Fitting a nanobody to the helices of a DUF86 protein

How does a binder cover a surface where oily side chains lie right beside charged ones? Burying nonpolar groups is usually favorable, but taking water away from a charge is costly unless a partner replaces it. This largely helical site, on a DUF86 domain-containing protein from Methanobacteriaceae, poses both tasks at once. All structures and binding outcomes here are computed, not measured.

Target: MSDNKSNSAKNELPPISPEALSSFQENSTTLIKETVSRSLKHYHEVEHHGENAPQILTTGLEFTTKMLEAAMSMGEVSLLEDELKWAKDRLPHDGVKMKQVLHRFKIYRDVIQETLPSEYATEITAFMDWMINYQQAMIE

Starting nanobody: QVQLVETGGGLVQPGGSLRLSCTASGFTFSRYMATWYRQAPGKQRELVAVIMSDGRRANYTDSVRGRFTISRDNTKNMVYLQMNSLKPEDTAVYYCNVLTGSSWGQGTQVTVSS

A model of the two together, with the target as the first chain:
């Protein structure tokens, strides 16, 4: 499928279905909670906040969830691109490593795939895979 | 408790301008990005614009890019939408939103008609 998309840029994704969007919105608290739980097992290195790590991760995932919802509603990965570029410029000042963010995105993708009905999860993880690939490229 | 109040809507002719305002309370406003949505009669609510928490970056749906400008004033807990070159298809109730899972405000009606 390397050259057959006539109506879109190679990095464009269509808006997700209303049903997938509703499923994502209805489950967002569960998605965030489970992602935080798994992240705490893998991101033991949140140093300045051993006891504040759950809150810090939750707030970060609430931001990620809002941006993902917006991008999926609009069919606009450029919104995600802007967020990730801005975060790249800011993360060193906040002591947050880009690899930690990448690991969190991968966990969030797995939680989405495991929690939502598979047909809706497919639409949503297409956006998450785009985010993961973009974040990976910025690190490399 | 998060509360959002939208104001500034009205009736304008095509090509006109309006400036919408959103007052946010009940949370630390400057920590969160802000969004404007709109809902036309018989249609689903759609995202119009987003602005980063510090106000430095914004993005827009294609139908309003170049005509609408989102901005914020974190000292006043305000979000704004400047709407220029208004078209009949911009007719909708406009809502601001800040947090995933926040209650929606009442919105403000924008009507563009000759």
């Amino acid at each position: 499928m390397s050259d057959n998309k006539s109506n879109s840029a190679k990095n464009e994704l269509p808006p997700i279905s209303p049903e997938a969007l509703s499923s994502f919105q209805e489950n967002s608290t569960t998605l965030i909670k489970e992602t935080v739980s798994r992240s705490l097992k893998h991101y033991h290195e949140v140093e300045h906040h051993g006891e504040n790590a759950p809150q810090i991760l939750t707030t970060g995932l609430e931001f990620t969830t809002k941006m993902l919802e917006a991008a999926m509603s609009m069919g606009e990965v450029s919104l995600l691109e802007d967020e990730l570029k801005w975060a790249k410029d800011r993360l060193p000042h906040d002591g947050v490593k880009m690899k930690q963010v990448l690991h969190r995105f991968k966990i969030y993708r797995d939680v989405i795939q495991e929690t939502l009905p598979s047909e809706y999860a497919t639409e949503i993880t297409a956006f998450m895979d785009w985010m993961i690939n973009y974040q990976q490229a910025m690190i490399e | 408790q998060v509360q959002l109040v939208e104001t500034g809507g009205g009736l304008v002719q095509p090509g006109g301008s309006l400036r919408l305002s959103c007052t946010a309370s009940g949370f630390t406003f400057s920590r969160y990005m802000a969004t404007w949505y709109r809902q036309a009669p018989g249609k689903q609510r759609e995202l119009v614009a987003v602005i980063m928490s510090d106000g430095r970056r914004a993005n827009y749906t294609d139908s309003v890019r170049g005509r609408f400008t989102i901005s914020r004033d974190n000292t006043k807990n305000m979000v704004y939408l400047q709407m220029n070159s208004l078209k009949p298809e911009d007719t909708a109730v406009y809502y601001c939103n800040v947090l995933t899972g926040s209650s929606w405000g009442q919105g403000t009606q924008v009507t563009v008609s000759s």

Numbering is sequential along each chain and follows no antibody scheme. Initially, binder Y32 and M33 in CDR1 cover target F63, K66 and M67, framework L47 rests on target A70 and M74, and R57 in CDR2 pairs with target D82. Each mutant is built on and compared with the incumbent, the best design so far.

Y32L+L99Y is predicted to be deleterious. In the incumbent, binder Y32 lies against target F63, and L99 in CDR3 grazes target K66. The mutant cannot be placed reliably, so contacts cannot show which swap does the harm.

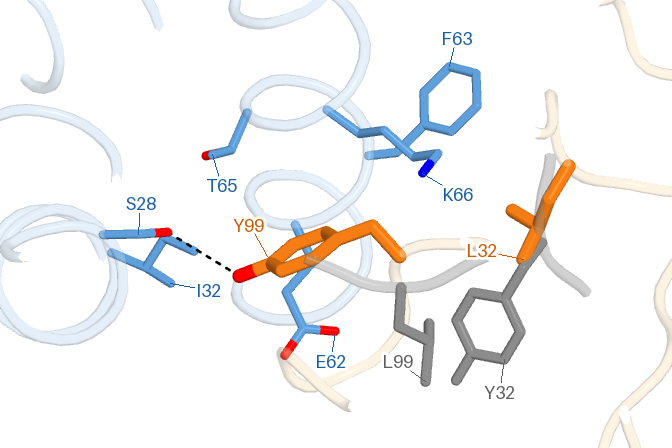
Y32L+L99Y near target F63 and K66, with old side chains gray, new ones orange and target residues blue. Each close-up shows one of several predicted models, with close polar atoms joined by dashes; the discussion ignores those that don't recur across predictions.

With S53R, the modelled interaction gets stronger. This CDR2 serine hardly reaches target W86, whereas arginine lies against that ring and forms a salt bridge with target E83. A long side chain with a flat, positive tip suits an acid beside an aromatic, which probably outweighs some packing lost at binder M33 and N59. R53 is carried forward.

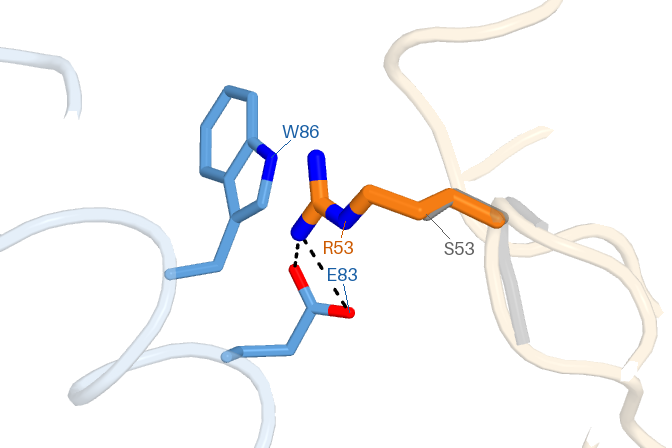
S53R beside target E83 and W86, with the old binder overlaid on the new pose.

N59P is expected to reduce affinity. This CDR2 position shifts from target M74 to E76, and binder R56 takes over the salt bridge from R57 to target D82. Binder Y32 also leaves target F63, and framework Y37 loses its hydrogen bond to target E69. Proline restricts the backbone, which may explain such widespread disturbance.

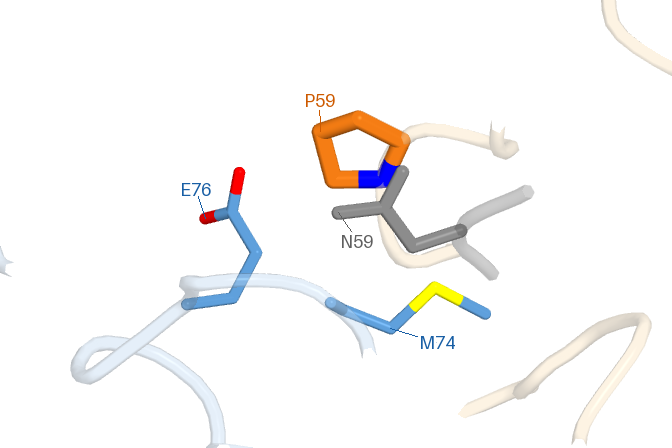
N59P with target M74 and E76.

R31S is predicted to be neutral. In CDR1, arginine pairs with target D94 but also sits near the positive target R90. Serine merely brushes target F63, so an attraction and a repulsion disappear together and may cancel.

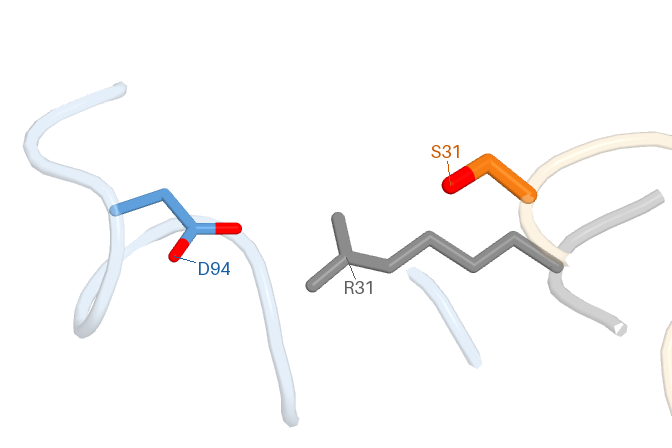
R31S with target D94.

R31M leaves the modelled interaction essentially unchanged. Methionine gives up the same charge interactions and leans on target W86 instead. Charge seems dispensable here, but neither replacement offers a gain, and R31 stays.

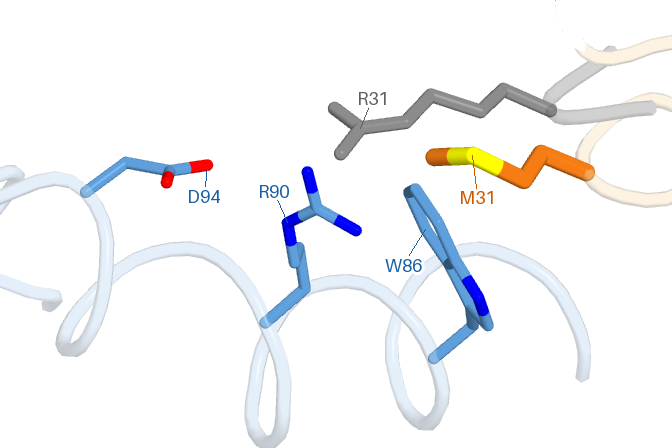
R31M among target W86, R90 and D94.

L99F+S102N is expected to enhance affinity and becomes the incumbent. In CDR3, phenylalanine covers target F63, K66 and M67 as leucine does, while asparagine lightly touches target K66 where serine has no lasting contact. The ring may fill the space better, but the similar contacts explain little, and neither swap can take sole credit.

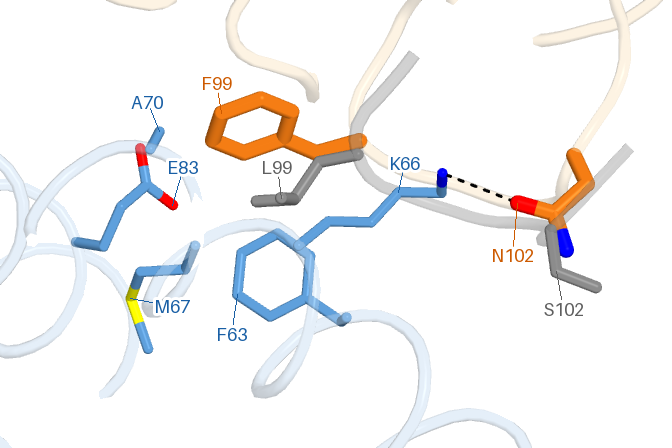
L99F+S102N near target F63, K66 and M67.

With R53S, the modelled interaction gets much weaker. The swap removes the arginine that engages target E83 and W86, and no dependable binding pose remains. Although the starting design docks with serine here, the incumbent appears to rely on arginine as an anchor.

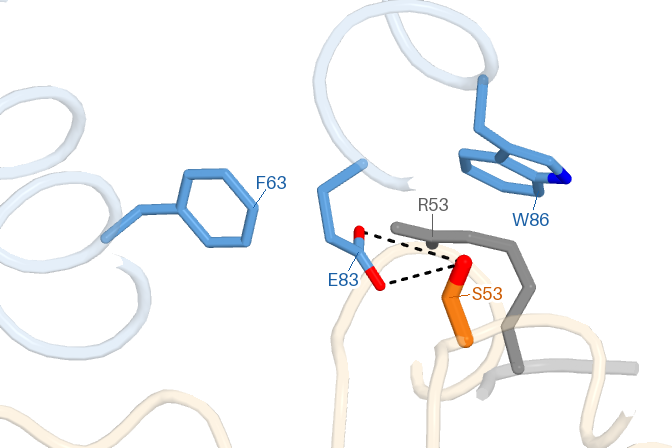
R53S beside target F63, E83 and W86.

R57L is predicted to be strongly deleterious. Arginine donates a hydrogen bond to target S78 and lies against target D82 in a salt bridge, while leucine only skims target S78 and L79. A purely nonpolar side chain cannot satisfy the hydroxyl or the acid, which is the likely cost.

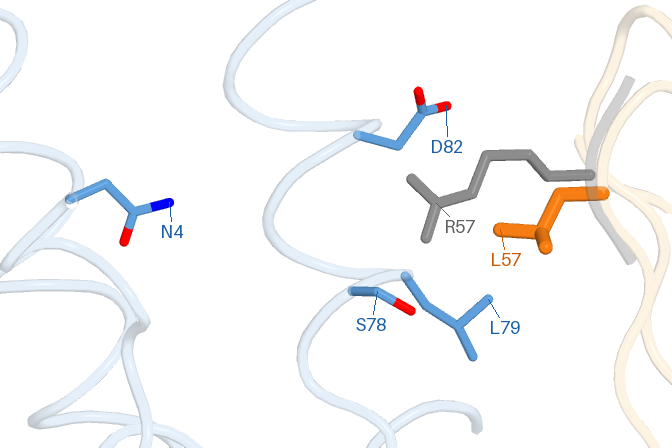
R57L with target S78, L79 and D82.

F99I+G101E is expected to reduce affinity. Isoleucine retains only faint contact with target F63 and K66, losing the ring's packing. Glutamate, also in CDR3, gains a hydrogen bond to target S28 but approaches the negative target E69. Poorer packing, repulsion or both could be responsible.

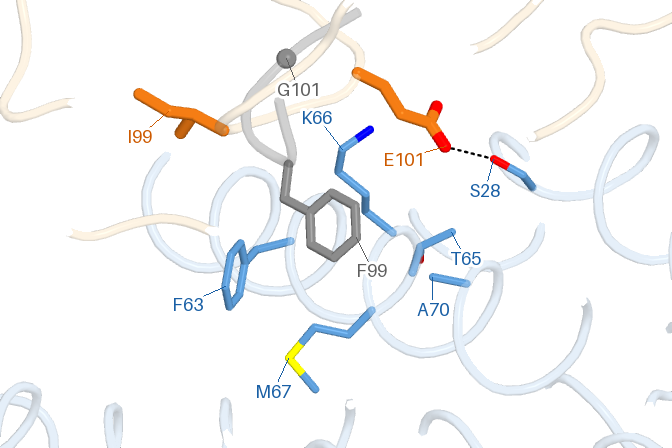
F99I+G101E near target S28, F63, K66 and M67.

S30D+R53S makes the modelled interaction far weaker. Binder S30 in CDR1 has no stable contact to lose, but R53 holds target E83 and W86, and the mutant's placement is uncertain. Since R53S alone is very damaging, this says little about aspartate.

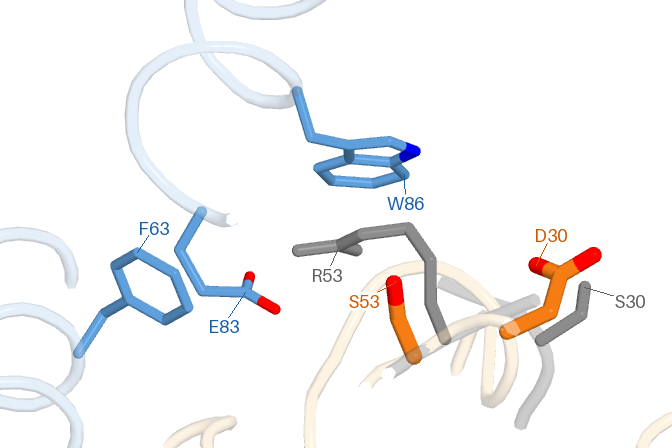
S30D+R53S with target F63, E83 and W86.

M33F+G101S is predicted to be strongly beneficial, and both swaps are kept. In the outgoing incumbent, methionine rests only on target E83. Phenylalanine keeps that contact and spreads across target F63, K66, M67 and L79, a largely nonpolar patch suited to a broad ring.

Meanwhile, serine replaces glycine's glancing contact with packing against target T65 and K66 and hydrogen bonding to the backbone of target E62, partly through its own backbone. Binder R31 also settles on target W86, and binder N102 on target E62. Both swaps look useful, but their shares cannot be separated.

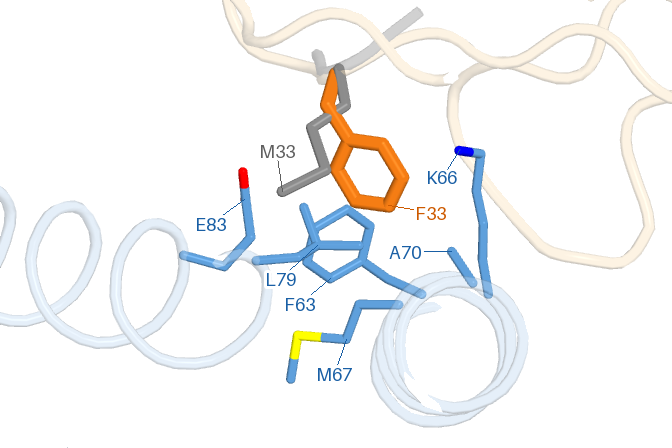
M33F among target F63, K66, M67, A70, L79 and E83.

R53K+T100K is expected to reduce affinity sharply. Binder K53 keeps the charge yet scarcely engages target E83 and W86, and K100 in CDR3 loses threonine's contact with target E62. Binder F33 also slips off target F63. Arginine's shape may matter as well as its charge, though either lysine could be at fault.

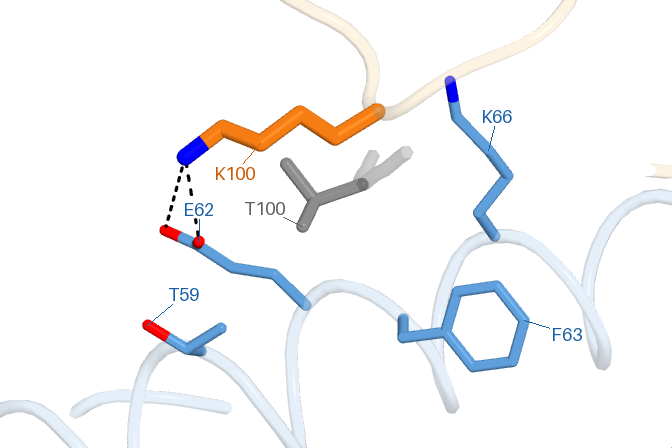
T100K near target T59, E62, F63 and K66.

With R53S+S101G, the modelled interaction gets much weaker. Binder S53 no longer holds target E83 or W86, and G101 gives up the hydrogen bonding to target E62 and the packing on target T65 and K66. Removing R53 could account for this alone, so the value of S101 remains unresolved.

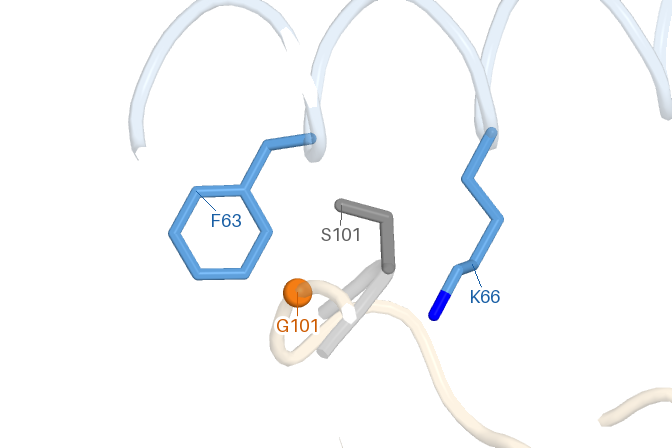
S101G near target F63 and K66, with the old binder overlaid on the new pose.

R53K+T100Y is predicted to be strongly deleterious. Tyrosine extends beyond threonine's contact with target E62 to T59 and F63, but lysine again fails to form the salt bridge with target E83. Binder S101 also loses its backbone pairing with target E62. Wider packing at one position does not guarantee a better interface.

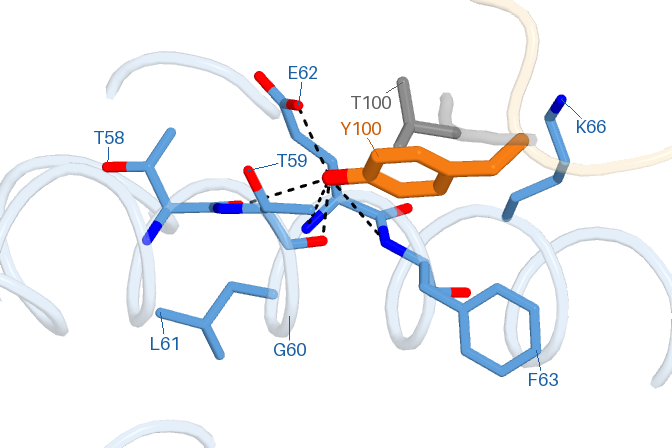
T100Y beside target T59, E62 and F63.

R31K+F33Y is expected to reduce affinity greatly. Lysine, like arginine, rests on target W86 near R90. Tyrosine hydrogen bonds to the backbone of target M67 but loses phenylalanine's packing on target F63, K66 and M67, and CDR3 loses backbone hydrogen bonds. Because position 31 tolerates other swaps in an earlier incumbent, the added hydroxyl is the likelier cause, though it is not tested alone.

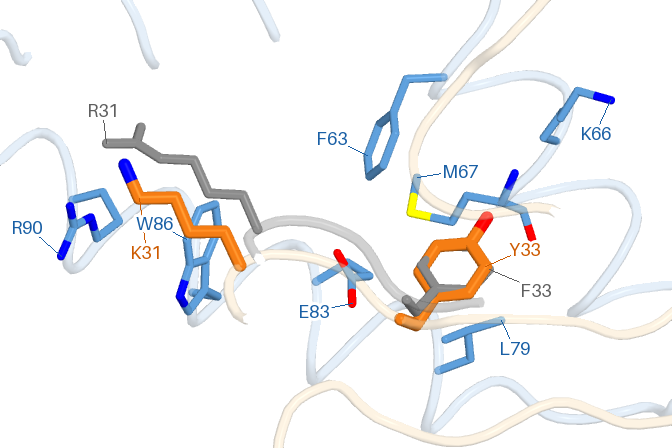
R31K+F33Y with target F63, M67, W86 and R90.

With A58T+S101I, the modelled interaction gets stronger, and this mutant becomes the incumbent. Isoleucine sacrifices serine's hydroxyl but preserves the backbone pairing with target E62, and it packs against that residue as well as target T65 and K66. The carbon-rich parts of these polar side chains plausibly welcome a nonpolar neighbor. Binder position 58 in CDR2 makes no lasting contact before or after, although an indirect contribution is possible.

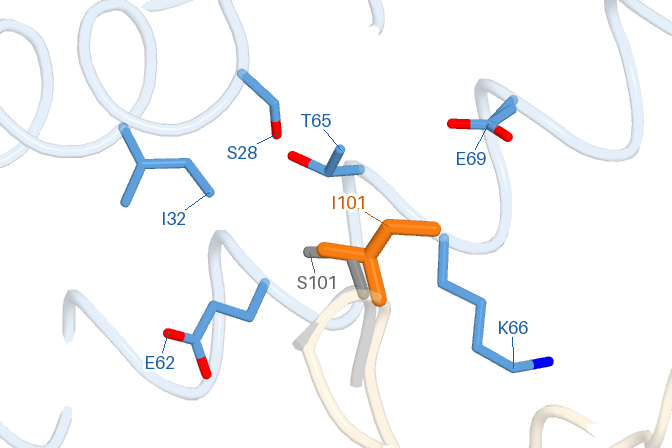
S101I among target E62, T65, K66 and E69.

R57K+N59M is predicted to be neutral and is not kept. Lysine preserves the hydrogen bond to target S78 and the salt bridge with target D82, both of which leucine lacks. Methionine stays against target E76, trading asparagine's hydrogen bond there for packing on target L79, perhaps an even exchange.

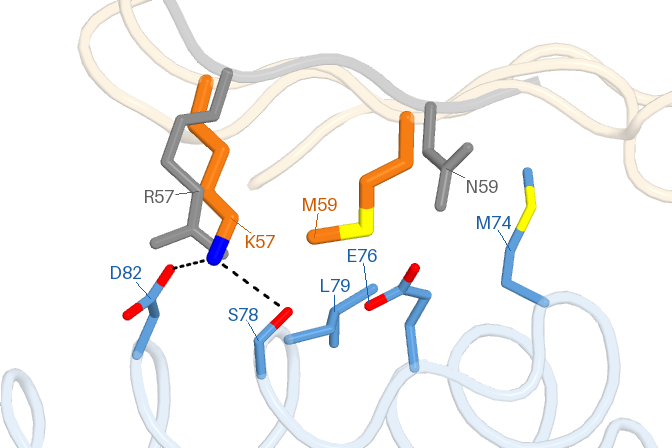
R57K+N59M near target E76, S78, L79 and D82.

F33S+I101Y makes the modelled interaction far weaker. Serine hydrogen bonds to target E83 but vacates the nonpolar patch. Tyrosine has a backbone hydrogen bond to target K66 in place of isoleucine's packing and pairing with target E62. The new polar contacts apparently cannot repay these losses, and either swap may contribute.

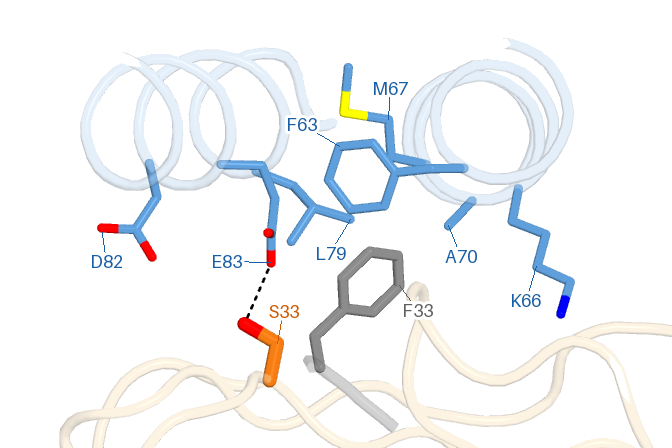
F33S among target F63, M67, A70, L79 and E83.

The best design overall carries M33F+S53R+A58T+L99F+G101I+S102N. It is predicted to bind far more strongly than the starting nanobody, with a confidently modelled interface.

Final nanobody: QVQLVETGGGLVQPGGSLRLSCTASGFTFSRYFATWYRQAPGKQRELVAVIMRDGRRTNYTDSVRGRFTISRDNTKNMVYLQMNSLKPEDTAVYYCNVFTINSWGQGTQVTVSS

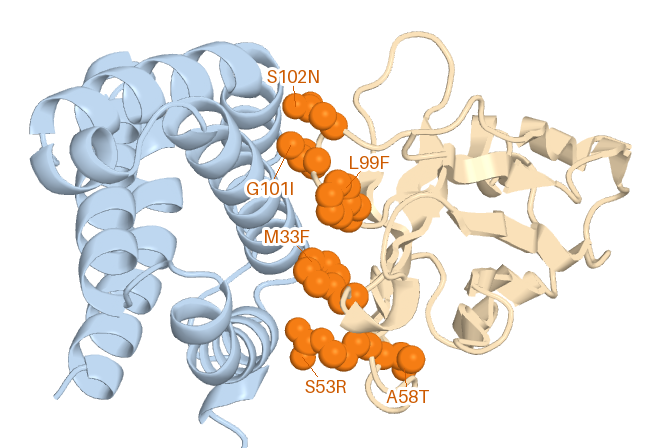
The final complex, with the target pale blue, the binder pale orange and side chains that differ from the start as orange spheres.

The predictions favor a nonpolar center flanked by positive partners for the target's acids. Binder position 33 does best with phenylalanine, spanning target F63, K66, M67, A70 and L79. Position 53 favors arginine against target E83 and W86, the preference best supported by single swaps. Position 57 calls for a positive hydrogen bond donor facing target S78 and D82, and there lysine appears to serve too.

In CDR3, paired swaps favor F99 with N102, and isoleucine at 101 with its backbone bonded to target E62. Binder position 31 seems comparatively free. The predictions argue against serine at 53, leucine at 57 and proline at 59. With less certainty, because other swaps accompany them, they also disfavor lysine at 53, serine or tyrosine at 33, and an acid at 101 beside target E69.